# Minibinder variants against the PA14 domain of *Thalassotalea agarivorans* alpha-agarase

Target PA14 domain: SSQEGGGTDPDTPQPGLLYGELAGAMNVSDTNPNWERTTDLLQTEDSVKGNTTEVYTGFIYDADGHISFYEHIDDSVRLYIDGVLVLSNDSWEASSQTTDLNLTPGTHEIELRIGNADGGSGAVDGIGFGIDVDGGTNFVHPST

Starting minibinder (85 residues): MKEKLKYEKKFNGGFFIFSAPDSPESVEEFAEVVIELIKEDEENREEYILMLKTLLEILEKKLNVDFSFTVDSDGPSFSWRRRKQ

Structure prediction before any mutation:
Amino acid sequence: SSQEGGGTDPDTPQPGLLYGELAGAMNVSDTNPNWERTTDLLQTEDSVKGNTTEVYTGFIYDADGHISFYEHIDDSVRLYIDGVLVLSNDSWEASSQTTDLNLTPGTHEIELRIGNADGGSGAVDGIGFGIDVDGGTNFVHPST
Amino acid sequence: MKEKLKYEKKFNGGFFIFSAPDSPESVEEFAEVVIELIKEDEENREEYILMLKTLLEILEKKLNVDFSFTVDSDGPSFSWRRRKQ
């Protein structure tokens, strides 16, 4: 294997999502990106990675299952909860959001794909990717 | 006071986002940290228990292992074994 420049691995699991990249402006056919690192960042910053689909995967916990999601990200977004597509938007000009998903209480799988054809990508507004843990429309980015 | 897990961000009313442990060994490491939180954080104890129980249900299927997580009068405990053919 290649040498890693990241210092020491901790003895405990790392917080944050697995992050990886796929070729293509919105690649939904491949399921196995080369997983690079853990991160709690769900793309709210500009990027210059053209013809690239960024993939974040991991788990989200919600005590009562009332939860909703929002995105306004350049260029495109797919959001899956427990493998079910809940957001699909190919327009950087318009936001999209779910209603209350009304999940079972507890832990669920989450996967977010953010696609970019050319130029920069990232949040179009002050939120980018947002969550309302009460299932309403008061969305905040999870890192804030 | 022990250091808080990064995973408890936004735990008030119950959410946080965390990576998937991808081996039984890394699940054990994660579970041991959560067990320490269950012992030390009475305010969030039931949320940690629910989070871990429901996470392990998913991971048993993904990793094809049996996890055992119980909370009784002696406290929380965790173990695992691979299925044998």

The site centred on the target strand carrying F59, I60 and Y61. Binder strand 1 paired with it through backbone hydrogen bonds from F16 and F18, while binder F15 and I17 lay against neighbouring hydrophobic side chains. At either end, binder G14 and S19 hydrogen-bonded to target loops. Binder helix 2 covered target F59, Y61 and P105–T107, and its K62 formed a salt bridge with target E109.

All structures and binding outcomes described here were computed, and none was measured. Mutations always refer to the binder, and each variant was built on and compared with the current lead, initially the starting design.

## 1. F18T/E47T

F18T/E47T ranked about level with the starting design and was not retained. Binder F18 had paired with target F59 and touched T107. In a shifted pose, T18 instead met target L17 and L18 and hydrogen-bonded to R37, while binder position 47 stayed against target Y61. The new contacts may have offset those lost.

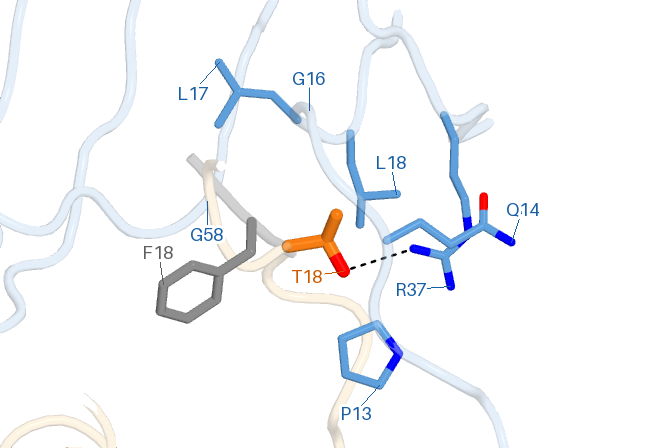
F18T near target L17, L18 and R37, with the previous binder overlaid on the new pose (old side chain gray, new one orange, target residues blue). The close-ups each come from a single predicted structure, whose polar contacts are dashed; the description keeps to bonds found in a majority of the models.

## 2. S19V/E47D

S19V/E47D ranked far worse and was discarded. Binder S19 had hydrogen-bonded to the backbone of target Q14 and G16, and binder E47 had rested on target Y61. Valine lacks serine's hydroxyl and aspartate has less reach than glutamate, but the variant could not be placed reliably, leaving the cause unresolved.

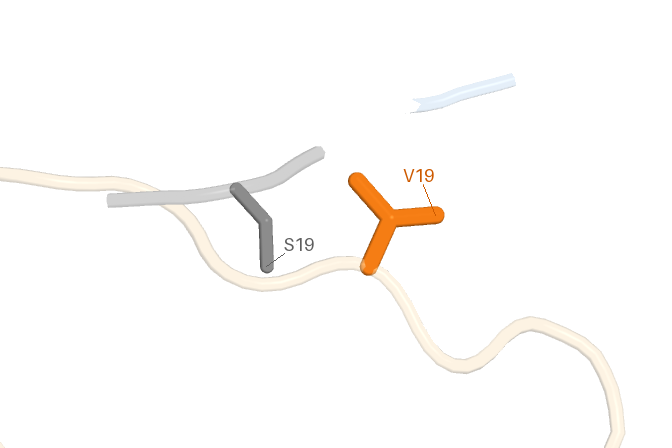
S19V, with the previous binder overlaid on the new pose.

## 3. I17D/F18W

Computed binding went down sharply with I17D/F18W, and the current lead stood. Binder I17 had nestled against target L17, I60 and P142, and binder F18 against target F59 and T107. No dependable arrangement emerged for the variant. A charge in that hydrophobic patch would plausibly be costly, although the bulkier tryptophan may also have contributed.

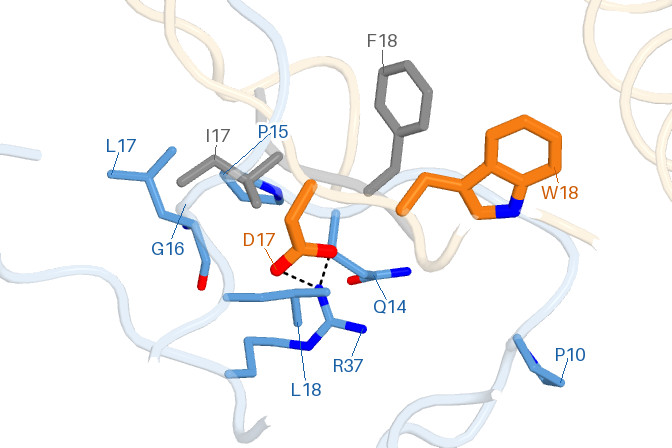
I17D/F18W near target Q14–L18 and R37, with the previous binder overlaid on the new pose.

## 4. S19N/I58K

S19N/I58K was predicted to be harmless but offered no advantage and was not kept. Binder N19 preserved serine's bonds to target Q14 and G16 and added one to the T12 backbone. Binder K58, like isoleucine, lay on target F59 and T107, and it formed a salt bridge with D82. Loss of the bond between binder G14 and target A63 may have cancelled these gains.

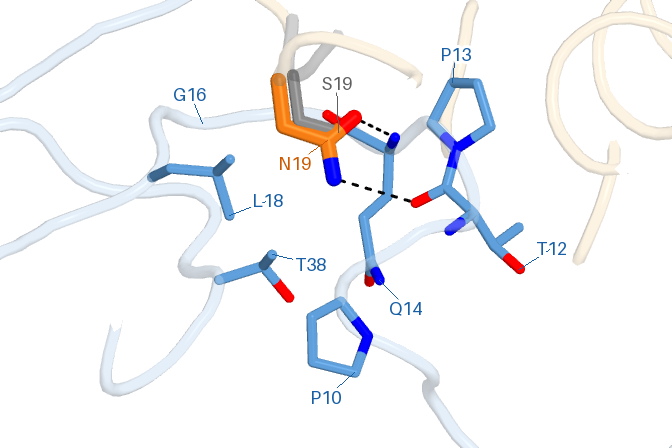
S19N with target T12, P13, Q14, G16, L18 and T38.

## 5. Y7E/S19P

The modelled interface deteriorated with Y7E/S19P, which was dropped. Binder Y7 had engaged target P13–P15, whereas E7 found no stable partner. Binder P19, having neither a hydroxyl nor a backbone NH, lost serine's hydrogen bonds and touched target L18 and R37 in an altered pose. Releasing two attachments to the same target loop may have been responsible.

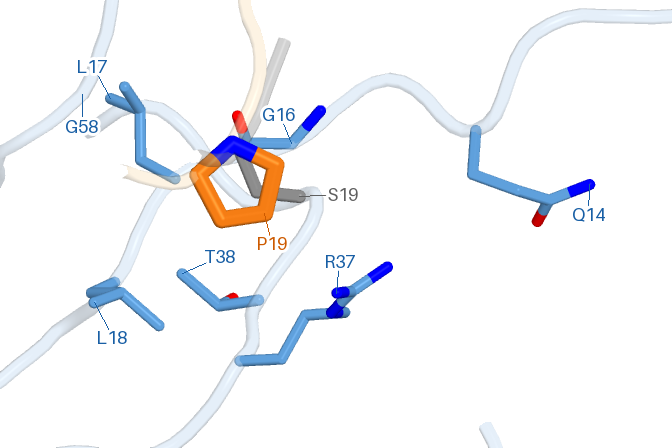
S19P with target Q14, G16, L17, L18 and R37.

## 6. G14N/S19W

G14N/S19W left computed binding essentially unchanged, so the current lead remained. The pose moved, and binder position 14 exchanged its backbone bond to target A63 for hydrogen bonds to D62. Binder W19 gave up the bonds to target Q14 and G16 and leaned on F59. Serine's bonds thus appeared replaceable when other contacts formed.

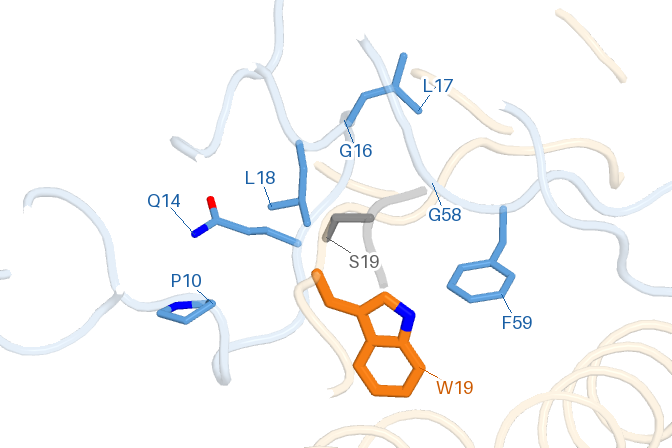
S19W with target Q14, G16, L18 and F59.

## 7. Y7E/G14K

Y7E/G14K ranked about the same as the current lead and was set aside. Binder E7 again lost tyrosine's hold on target P13–P15, although binder M1 and K4 now touched that loop. Binder K14 kept the backbone bond to target A63 and added a salt bridge with D134. Either the tyrosine mattered little or these additions compensated.

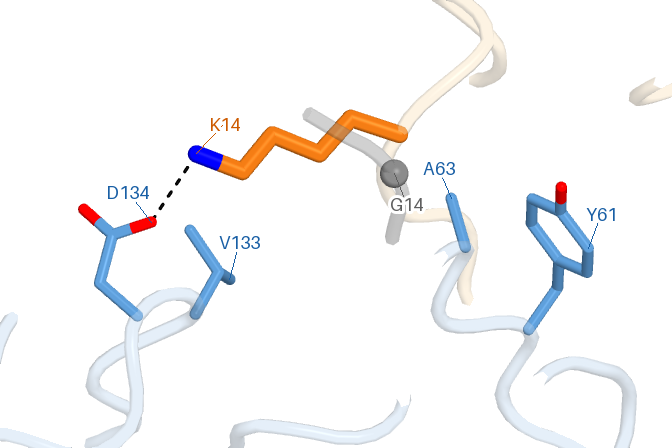
G14K with target Y61, A63, V133 and D134.

## 8. M51T/T54Q

M51T/T54Q was predicted to be very harmful and was rejected. Binder M51 had covered target Y61, binder T54 had sat against target G106 and T107, and both had hydrogen-bonded to T107. The variant yielded no trustworthy pose. Threonine may have been too short at position 51, or glutamine too long for the close approach at 54.

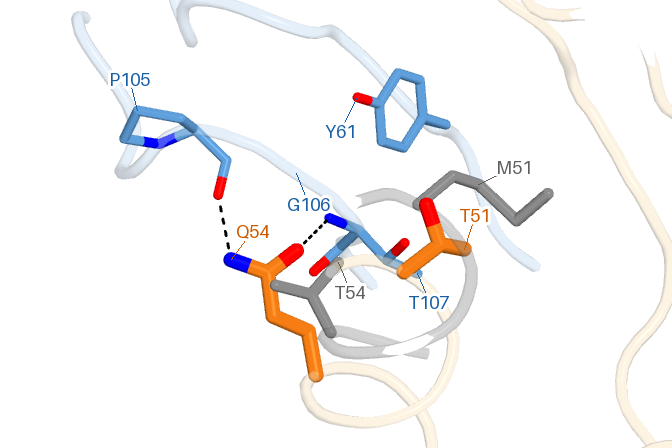
M51T/T54Q with target Y61, P105, G106 and T107.

## 9. G14N/L55W

G14N/L55W ranked better and became the current lead. Binder N14 maintained glycine's backbone bond to target A63. Binder W55 retained leucine's contacts with target F59 and T107 and also reached P13. The broader ring may have added useful packing, or replacing glycine may have steadied the binder loop; the two effects were not separated.

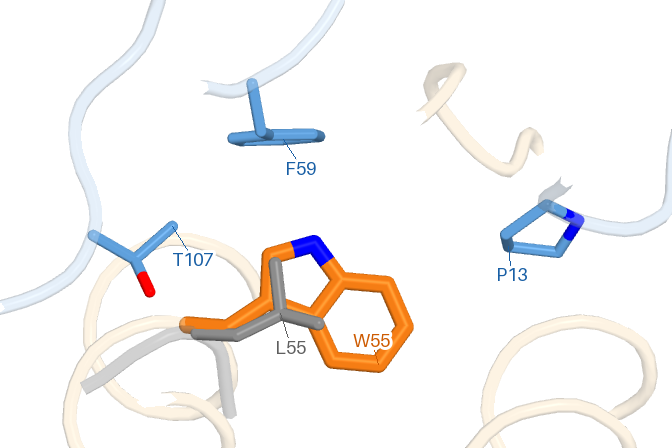
L55W with target P13, F59 and T107.

## 10. N14L/A20G

With N14L/A20G, computed binding went down, and neither mutation was carried forward. Binder L14 touched target A63 without the backbone bond that N14 had made. Binder A20 had rested its methyl group on target F59, whereas G20 only grazed that surface. Lost packing, greater flexibility or the missing hydrogen bond could each have contributed.

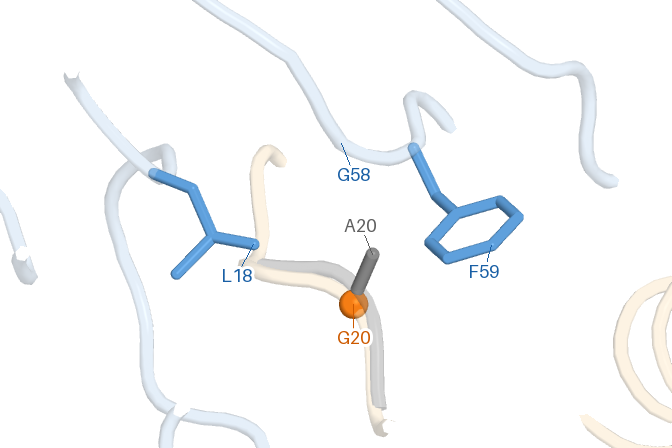
A20G with target L18, G58 and F59.

## 11. I17L/M51Q

I17L/M51Q ranked lower, leaving the current lead in place. Binder I17 had bonded to target G16 and contacted L17 and I60, but the leucine paired with target F59 instead. In this displaced pose, binder F15 lost target I60 and I131. Binder Q51 kept methionine's contacts, which suggested, without proving, that the strand mutation was the more disruptive.

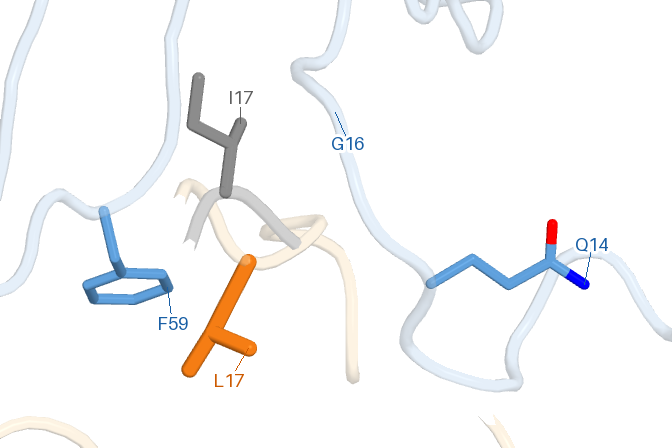
I17L near target Q14, G16 and F59, with the previous binder overlaid on the new pose.

## 12. F11R/W55L

The modelled interface improved with F11R/W55L, which became the current lead. Binder F11 had lacked a consistent partner in the preceding lead, whereas R11 lay against target D134 and bonded to it through its own backbone. The restored binder L55 kept target F59 and T107 but not P13. As the pose shifted, binder E8 and K10 reached target V133 and D62, respectively. Closer engagement of this binder loop may explain the gain, and tryptophan was evidently not required.

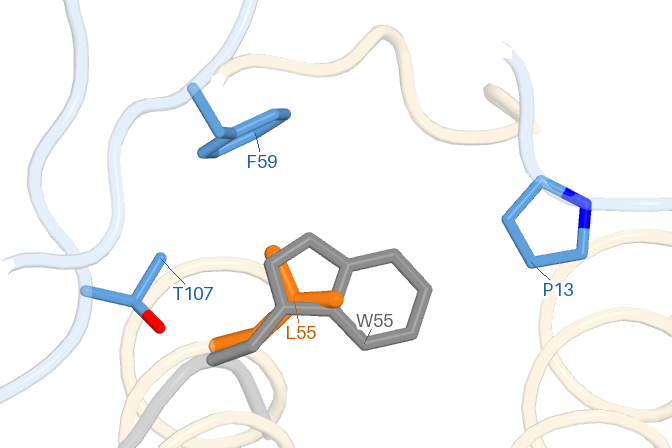
W55L with target P13, F59 and T107.

## 13. N14L/E47N

N14L/E47N was predicted to be slightly helpful and was adopted as the current lead. Binder L14 retained the backbone bond to target A63, and binder N47, like glutamate, touched and hydrogen-bonded to target Y61. These unchanged contacts did not explain the small gain. Tolerance of leucine here hinted that A20G had been the liability in variant 10, although the backgrounds differed.

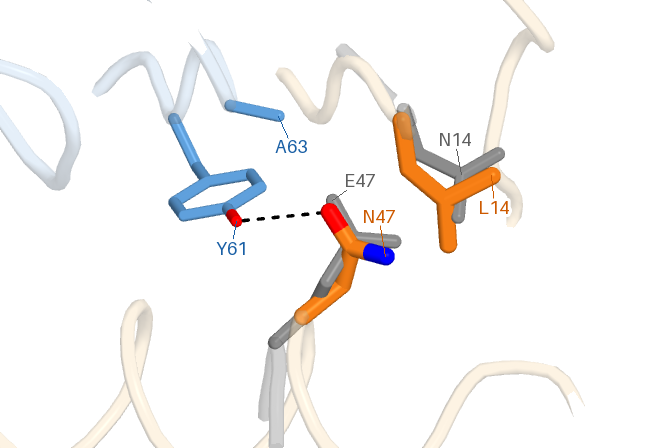
N14L/E47N with target Y61 and A63.

## 14. A20K/P21W

A20K/P21W made no appreciable difference to the ranking and was not retained. Binder K20 kept alanine's contact with target F59 and extended to L18, W35 and T57. Binder W21 stayed on target P13, as proline had, and also met F59. The wider contact brought no predicted benefit, for reasons the structure did not reveal.

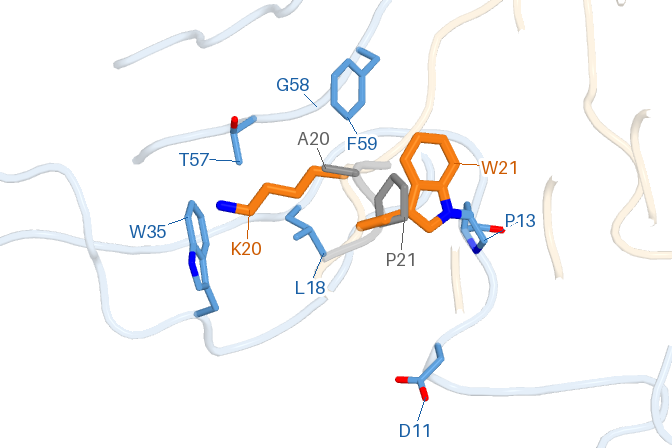
A20K/P21W with target P13, L18, W35, T57 and F59.

## Final design and target preferences

The best design was variant 13, which carried F11R/G14L/E47N relative to the start, ranked far better than it and had a confidently predicted interface.

Final minibinder: MKEKLKYEKKRNGLFFIFSAPDSPESVEEFAEVVIELIKEDEENRENYILMLKTLLEILEKKLNVDFSFTVDSDGPSFSWRRRKQ

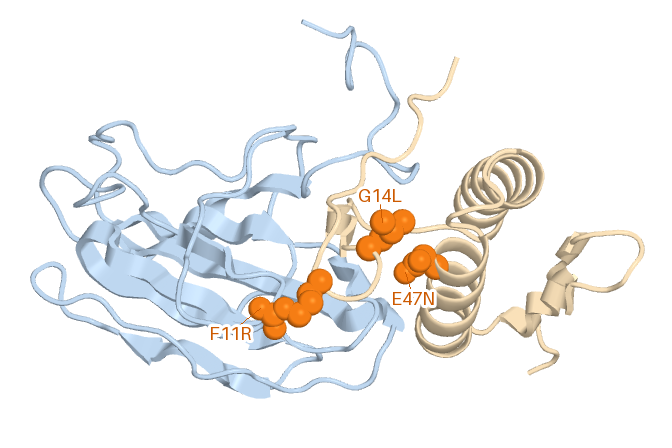
The final complex, with the target pale blue, the binder pale orange and side chains that differ from the start as orange spheres.

The predictions favored a binder strand paired with target F59 and Y61 and bearing hydrophobic side chains: phenylalanine at 15, 16 and 18, and isoleucine at 17 facing target L17 and I60. On binder helix 2, they favored nonpolar L50, M51, L55, I58 and L59 over the target's two aromatic rings, a small hydrogen-bonding T54 beside target T107, and a positive K62 opposite target E109. Binder F15, F16, L50, L59 and K62 were never varied, so their roles rested on modelled contacts alone.

Around this core, the top-ranked binder placed K10 and R11 near the target's acidic D62, D64 and D134, and polar N47 on target Y61. Binder position 14 accepted diverse side chains, usually with a backbone bond to target A63, while serine or asparagine at binder position 19 held the target's Q14–G16 loop.

The predictions disfavored pairs that replaced binder I17 with aspartate or leucine, put valine or proline at 19 or glycine at 20, or combined M51T with T54Q. Because mutations always came in pairs, these cautions apply most firmly to the combinations tested. Larger side chains that simply touched more of the target did not reliably raise computed binding.